Researcher: The binder covers a patch of strands and helices on the ribonuclease P protein component from Bacillota, where tyrosines and valines lie among lysines and arginines.

The target sequence is: MDYRLDKTRRIINNNEYRLVYKHGKYEVGRLCVLYRMPVAKQKTRIGFVTGKKVGCAVERNRARRLMKEVYRLNQHQIREGYHIVIVGRGPLKDATYERAEKEILYLLRKSKLLV

The starting minibinder, 94 residues long, is: QSSLEDQADVLFRDEADVLDFFDLQFDLSFMASNNSPENDDVLDSPEFKRKEKLMLKVIRENLPLMEKFPDGRIKVSGKLAAKIKRELDKIVEQ

Modelled complex:
């Protein structure tokens, strides 16, 4: 039951997003791009964004919820000490949970974010 | 910023994939600059559309610097991606 993505685990303000975009390394997938930036002695926080090509507001909201759900169910595997942003690309609009999960786990592993 | 210079090279399927990726990076930078990290309505604004034209010019100018393969795939080095990203961020901040 307790797979909730706690608010303390979310990137809250714009400056935190900007720093991850500006200074973070990224791994590129077909469905999304994963950015991560080390943050010494802090718990990991995550944000979810979509690019303009994902679609209309409804489609962009669904895409963010899909990425959030994948992360939420896998957060027990995530290394501490990072700020992470996952950015949805156009093809995420039509992705199943299973395809999104496969890619996001691949990107997490390639980013060395899995424990 | 030396940490971005360590960015791994990325192999893209074609030129359209490269353009889409940098357009995405521009969108993210623009949203962050406008206090809208999870609200992408700002991407419909006249300011965004004007700056997007400048962004496309930067990407077009950098296409010849990318390594192109016979099958149409394109490799963008981490160093080149970081250079392009810095140029896009300057456009956003104008």
């Amino acid at each position: 039951m307790d797979y909730r993505l706690d608010k303390t685990r979310r990137i809250i303000n714009n400056n935190e997003y900007r720093l991850v975009y500006k200074h973070g390394k990224y791994e590129v997938g077909r469905l999304c791009v994963l950015y991560r930036m080390p943050v010494a002695k802090q718990k990991t926080r995550i944000g979810f964004v979509t690019g303009k090509k994902v679609g209309c507001a409804v489609e962009r909201n669904r895409a963010r919820r899909l990425m959030k759900e994948v992360y939420r169910l896998n957060q027990h595997q995530i290394r501490e000490g990072y700020h992470i942003v996952i950015v949805g690309r156009g093809p995420l609009k039509d992705a199943t949970y299973e395809r999104a999960e496969k890619e996001i786990l691949y990107l997490l592993r390639k980013s060395k974010l899995l424990v | 910023q030396s940490s971005l210079e360590d960015q791994a090279d990325v192999l893209f399927r074609d030129e359209a994939d490269v353009l889409d990726f940098f357009d995405l990076q521009f969108d993210l930078s623009f949203m962050a600059s406008n206090n809208s990290p999870e609200n992408d309505d700002v991407l419909d604004s006249p300011e965004f559309k004007r700056k997007e034209k400048l962004m496309l010019k930067v990407i077009r100018e950098n296409l010849p610097l990318m390594e192109k393969f016979p099958d149409g795939r394109i490799k963008v080095s981490g160093k080149l991606a970081a250079k392009i990203k810095r140029e896009l961020d300057k456009i956003v901040e104008q």

Modeller: Every structure and binding outcome here comes from computation, not measurement. Mutations are always in the binder, and each candidate is compared with the baseline, the best design so far.

Researcher: Take F12L+Q25M+E38V. F12 grazes target V28, Q25 hydrogen-bonds to target Y35, and E38 pairs with target R10 and hydrogen-bonds to Y17. What happens?

Modeller: Computed binding is about level, so the baseline stays. L12 still grazes target V28, M25 lies against target Y21 and Y26, and V38 against Y17. Nonpolar contact may offset the lost polar bonds.

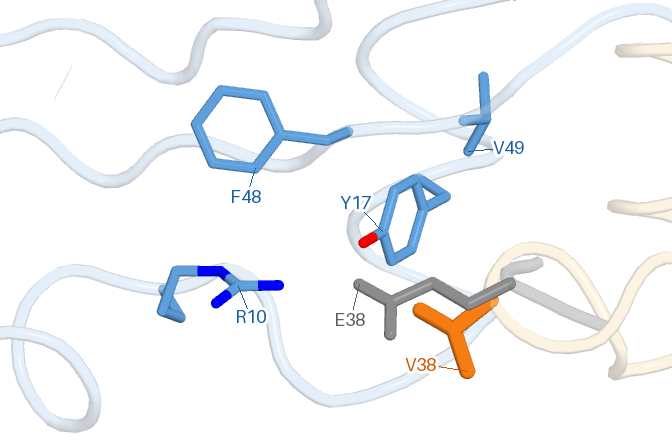
E38V near target R10, Y17, F48 and V49, with the old side chain gray, the new one orange and target residues blue. Here and below, any dashes link polar atoms that lie close in one sampled model; only those that persist from model to model count as bonds in the text.

Researcher: What about Q7W+N35L, both in loops? Q7 rests on target Y26 and hydrogen-bonds to its backbone, while N35 brushes target N14.

Modeller: It is predicted to bind far more weakly. L35 stays marginal, and W7 still meets target Y26 but without the hydrogen bond. A larger ring probably cannot replace the glutamine amide.

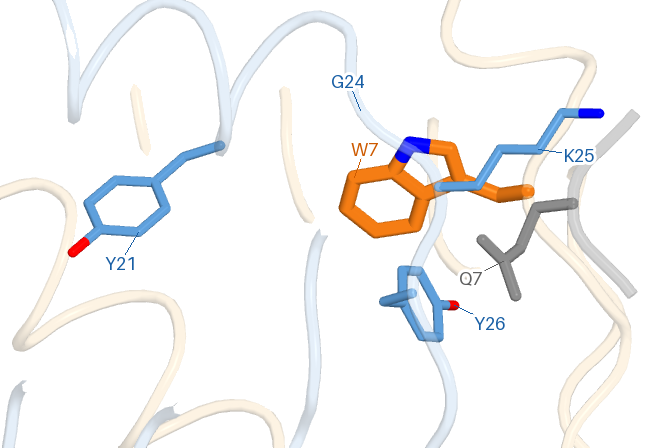
Q7W near target Y21, G24, K25 and Y26.

Researcher: And D17P+D20P+A32T, in the first helix? D17 forms a salt bridge with target R89, D20 with target K53 and R89, and A32 touches target R18.

Modeller: Computed binding falls sharply, and the binder cannot be placed reliably. Proline lacks both the charge and the backbone amide hydrogen, so these two probably remove the salt bridges and disturb the helix.

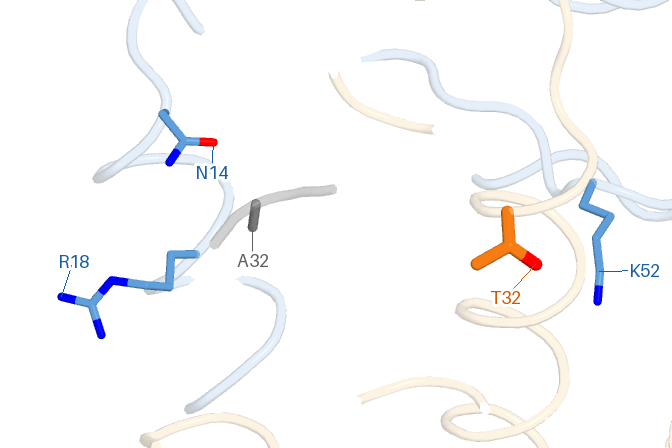
A32T laid onto the baseline's pose, near target N14, R18 and K52.

Researcher: How does Q7I+E52W fare? Q7 bonds to the target's Y26 backbone, and E52, in the third helix, pairs with target K52.

Modeller: Predicted binding is much weaker. I7 touches target Y26, but its side chain cannot hydrogen-bond, and W52 finds no lasting partner. Either loss could contribute.

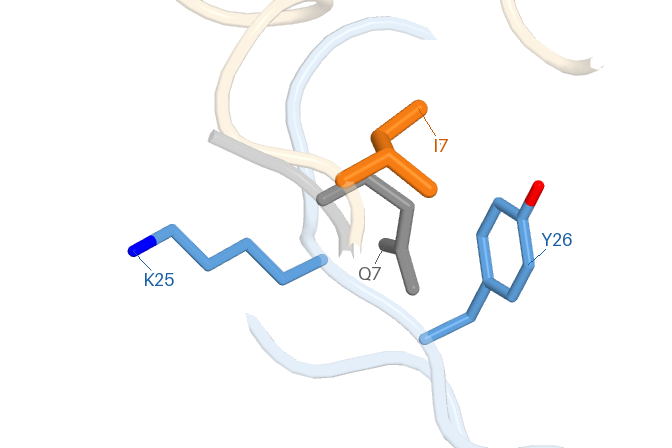
Q7I beside target K25 and Y26.

Researcher: Consider Q25I+P37M. Q25 hydrogen-bonds to target Y35, and the loop residue P37 sits against target Y17.

Modeller: This candidate is predicted to bind more tightly and becomes the baseline. I25 only skims target Y21 and Y35, while M37 keeps the Y17 contact and adds a backbone hydrogen bond to target N14. Binder E38 loses its salt bridge. The loop may sit better, but neither mutation can be credited alone.

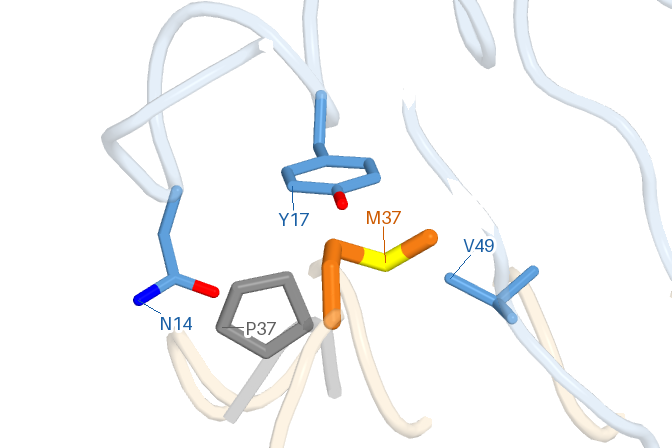
P37M near target N14, Y17 and V49.

Researcher: What does Q7V+D20A do? Q7 still bonds to the target's Y26 backbone, and D20 now pairs with target K53.

Modeller: Computed binding goes down steeply. V7 touches target Y26 without the bond, and A20 has no stable contact. Each Q7 replacement has lost that bond and fared badly, which suggests it matters, though none came alone.

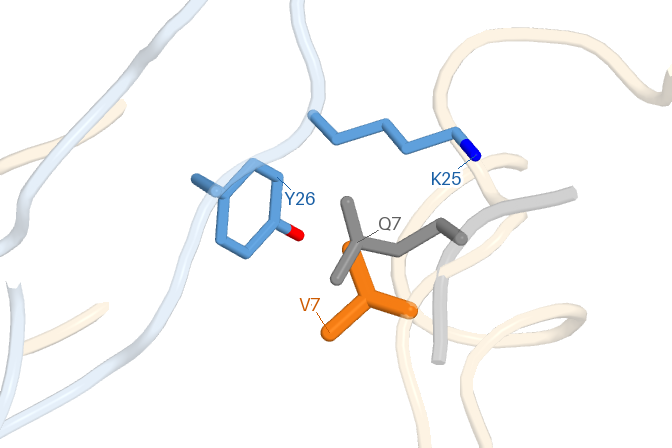
Q7V beside target K25 and Y26.

Researcher: And R13Y+D27E? R13 lies against the like-charged target R30, while D27 touches target G51 and hydrogen-bonds to the K52 backbone.

Modeller: Predicted binding hardly moves, and neither mutation is kept. Y13 rests on target R30, and E27 keeps the backbone bond while adding a salt bridge to target K52. Losses elsewhere, including binder D40's hydrogen bond to target T50, may cancel the gain.

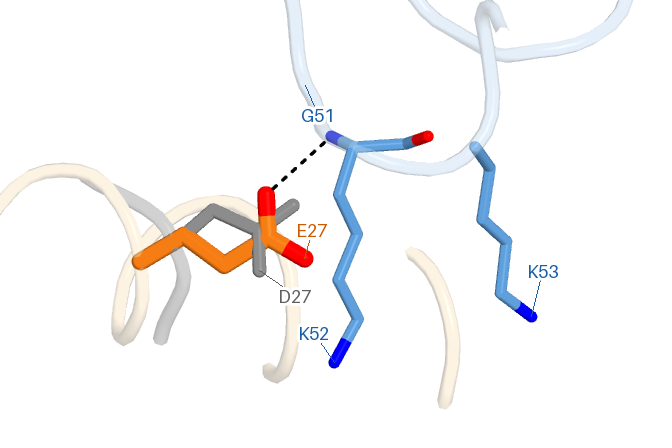
D27E near target G51, K52 and K53.

Researcher: What of V10K+F48Y? V10, on the binder's first strand, contacts target V28, and F48, in the third helix, contacts target K52.

Modeller: The pair is predicted to bind more weakly. Yet K10 keeps its contact, bonds to the target's Y26 backbone and pairs with target E27, while Y48 stays on target K52. The contacts don't explain the decline.

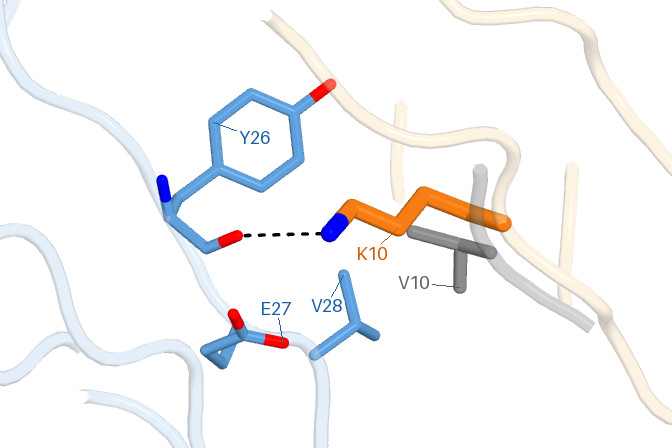
V10K near target Y26, E27 and V28.

Researcher: Take D23P+L28P, in the first helix. D23 leans on target K53, and L28 nestles among target Y21, Y35 and V87.

Modeller: There is a large drop in computed binding. The binder shifts, P23 loses contact, and P28 reaches only target Y21. The prolines probably distort the helix while leaving a hydrophobic patch poorly covered.

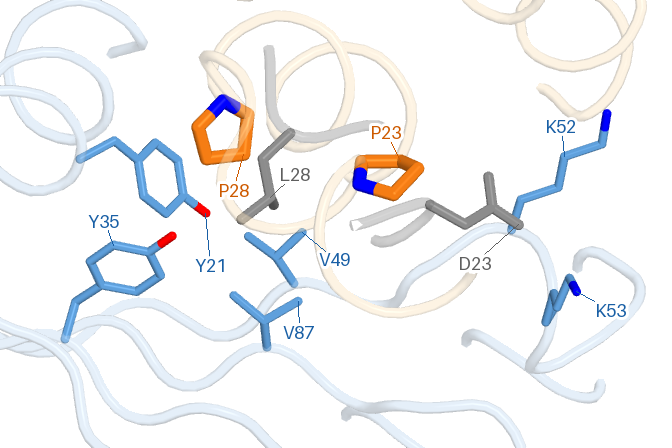
L28P and D23P with target Y21, Y35, V49, K52, K53 and V87.

Researcher: How about D27S+M31L, in the same helix? D27 meets target G51 and the K52 backbone, and M31 grazes target T50.

Modeller: Computed binding goes up, and both mutations join the baseline. S27 has no lasting contact, and L31 merely brushes target N14. However, the binder shifts, pairing its E5 with target R36 and its D20 with target R89, so the benefit may be indirect.

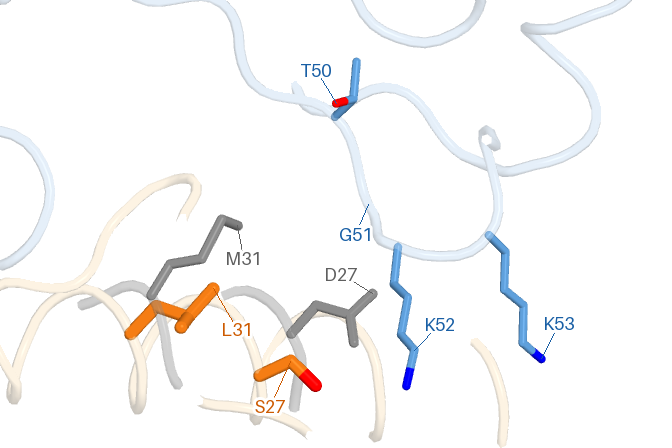
D27S and M31L near target T50, G51, K52 and K53.

Researcher: And R13E+L28M+K85M? R13 adjoins target R30, L28 contacts target Y21 and V87, and K85, in the fourth helix, bonds to the target backbone at Y21 and K22.

Modeller: It is predicted to bind about as tightly, so the baseline stands. E13 finds no regular partner, M28 keeps leucine's contacts and adds target V49, and M85 meets target Y26. Position 28 seems to tolerate another flexible hydrophobic side chain.

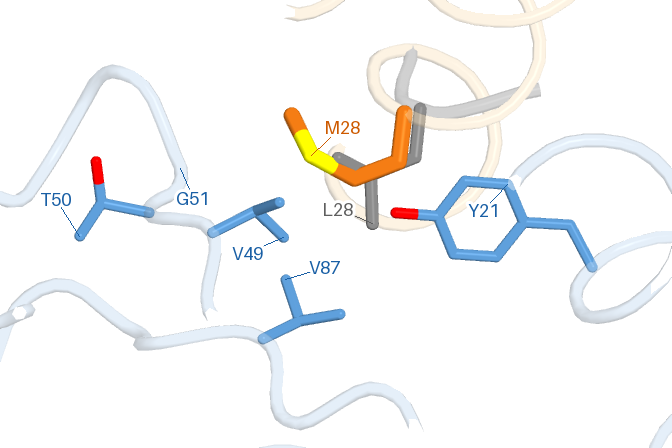
L28M among target Y21, V49, T50, G51 and V87.

Researcher: What happens with D17F+D20V+E38D? D17 and D20 both pair with target R89, D20 also with target K53, and E38 has no firm contact.

Modeller: Modelled binding becomes far weaker. None of the new side chains holds on to the target. The likely cause is the loss of negative charge facing this basic patch.

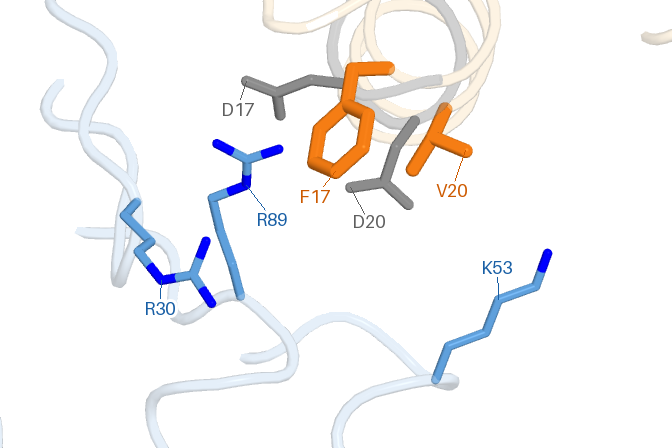
D20V and D17F near target R30, K53 and R89.

Researcher: Consider S3E+S29A. S3, near the binder's N-terminus, touches target P38, and S29, in the first helix, skims target Y21.

Modeller: Computed binding goes down. E3 loses contact, while A29 settles against target Y21. The binder moves and its L28 leaves target V87, which may contribute, although other contacts form.

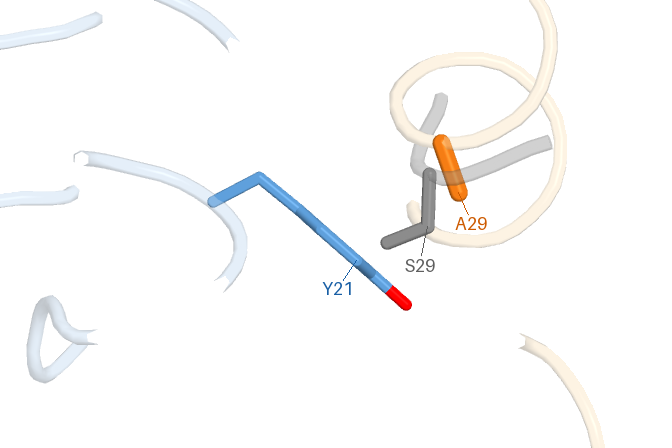
S29A beside target Y21.

Researcher: And D17G+F21Y? D17 pairs with target R89, and F21, also in the first helix, sits against target Y26, V28 and V33.

Modeller: This one is predicted to bind much more weakly, with no dependable placement. Glycine removes a charge and may loosen the helix, while tyrosine brings a hydroxyl to a largely nonpolar site. Their effects cannot be separated.

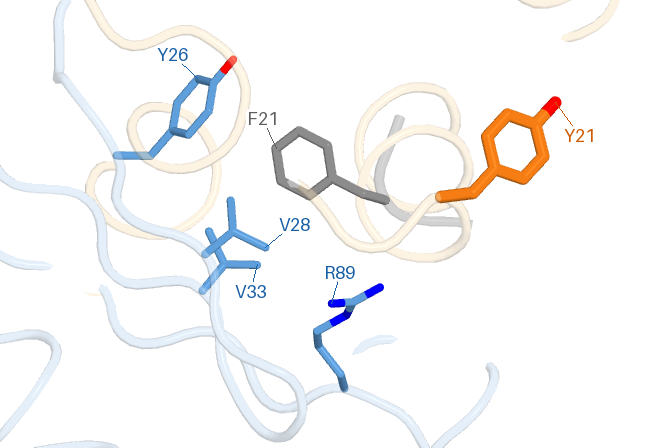
F21Y laid onto the baseline's pose, near target Y26, V28, V33 and R89.

Researcher: What about I25F+M37F? I25 brushes target Y35, and M37 rests on target N14 and Y17.

Modeller: Predicted binding weakens, although F25 meets target Y21 and F37 adds target V49 and a backbone bond to N14. The binder shifts and its D20 loses the salt bridge to target R89, so fitting the rings may cost more than it gains.

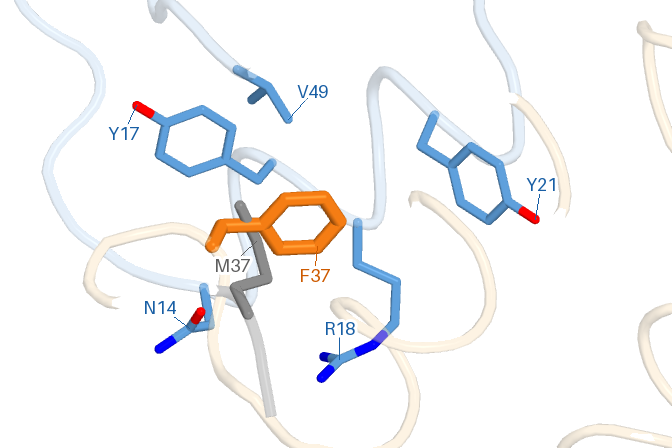
M37F near target N14, Y17, R18, Y21 and V49.

Researcher: How does D20E+E38K compare? D20 bridges target K53 and R89, while E38 has no settled partner.

Modeller: Computed binding is essentially unchanged, and the baseline stays. E20 touches target K53 and still pairs with R89, while K38 remains free. That suggests charge matters more than length at position 20.

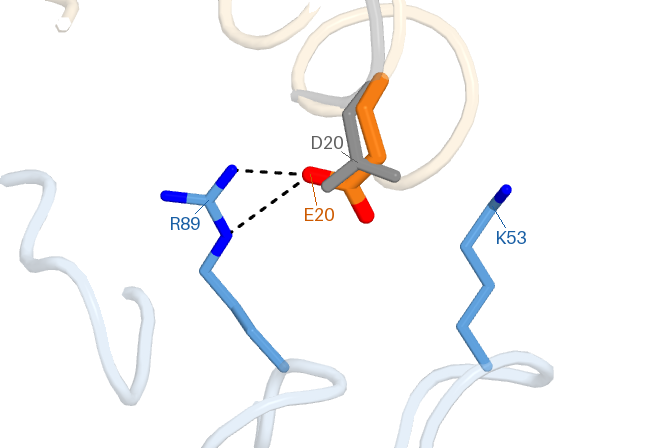
D20E beside target K53 and R89.

Researcher: And S3M+E5L? S3 contacts target P38, and E5, in the same loop, pairs with target R36.

Modeller: Predicted binding holds steady, and neither is carried forward. M3 loses contact and L5 only grazes target K25 and P38, so that salt bridge appears dispensable.

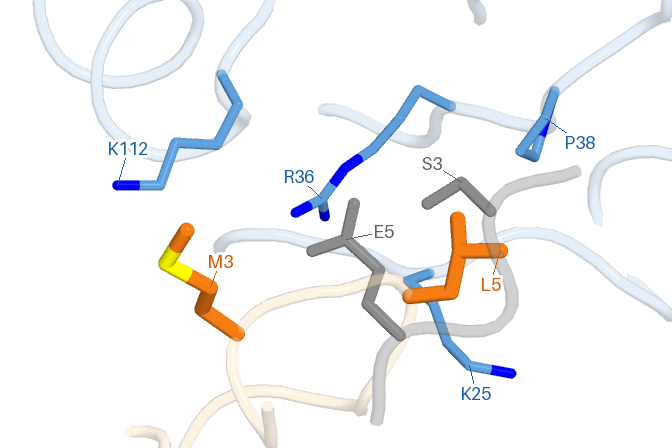
E5L and S3M near target K25, R36, P38 and K112.

Researcher: Take L24A+A32I+M37P. L24 touches target V87, A32 meets target R18 and Y21 with a backbone bond to N14, and M37 lies on target N14 and Y17.

Modeller: The candidate is predicted to bind more tightly and becomes the baseline. A24 makes only light contact around target V87, I32 keeps alanine's contacts and adds target Y17, and P37 also rests on Y17. The binder shifts, gaining hydrogen bonds from its D17 backbone to target R89 and from its D20 to the target's G90 backbone. Redistributing bulk may seat the helix better, though no mutation is isolated.

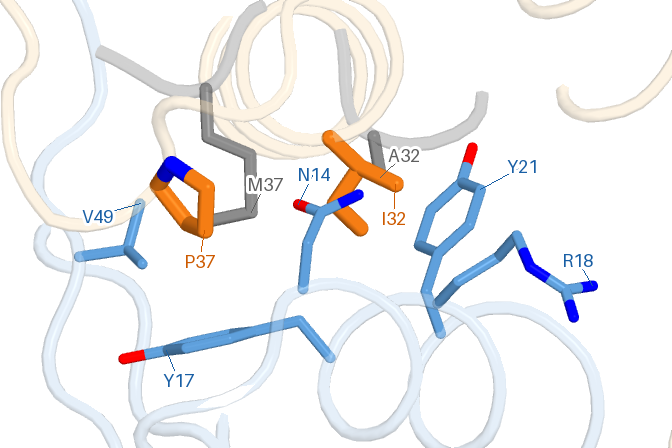
A32I and M37P near target N14, Y17, R18, Y21 and V49.

Researcher: Which design is best overall?

Modeller: That one, which is predicted to bind far more tightly than the start, with a confidently modelled interface. It carries L24A+Q25I+D27S+M31L+A32I, with proline back at 37.

Its sequence is: QSSLEDQADVLFRDEADVLDFFDAIFSLSFLISNNSPENDDVLDSPEFKRKEKLMLKVIRENLPLMEKFPDGRIKVSGKLAAKIKRELDKIVEQ

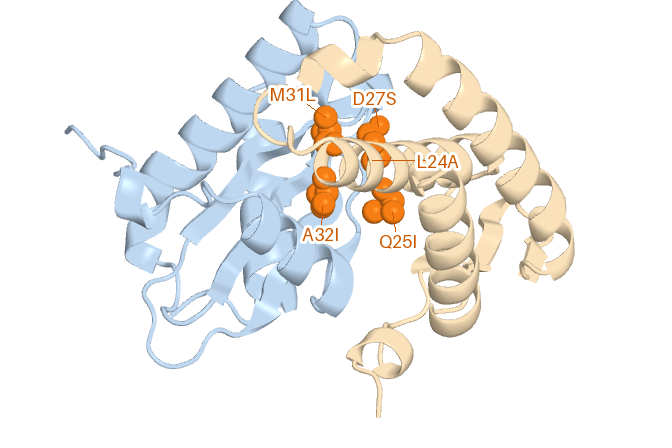
The final complex, with the target pale blue, the binder pale orange and side chains that differ from the start as orange spheres.

Researcher: So what does this target want from a binder?

Modeller: The predictions favor an intact first helix with both acidic and hydrophobic side chains. Binder D17 and an acid at 20 face target R89. F21 covers target Y26, V28 and V33, and leucine or methionine at 28 covers target Y21, V49 and V87. The best combination has small residues at 24 and 27 and aliphatic ones at 25, 31 and 32. Outside that helix, the predictions favor glutamine at 7, bonding to the target's Y26 backbone. Binder D40 and D44 pair with basic residues around target R60, but are never varied.

Because the mutations come in groups, these assignments are inferences. They argue against prolines in the first helix, uncharged residues at 17 and 20, hydrophobic replacements for Q7, and phenylalanines at 25 and 37 together. They also caution that adding a salt bridge need not raise computed binding.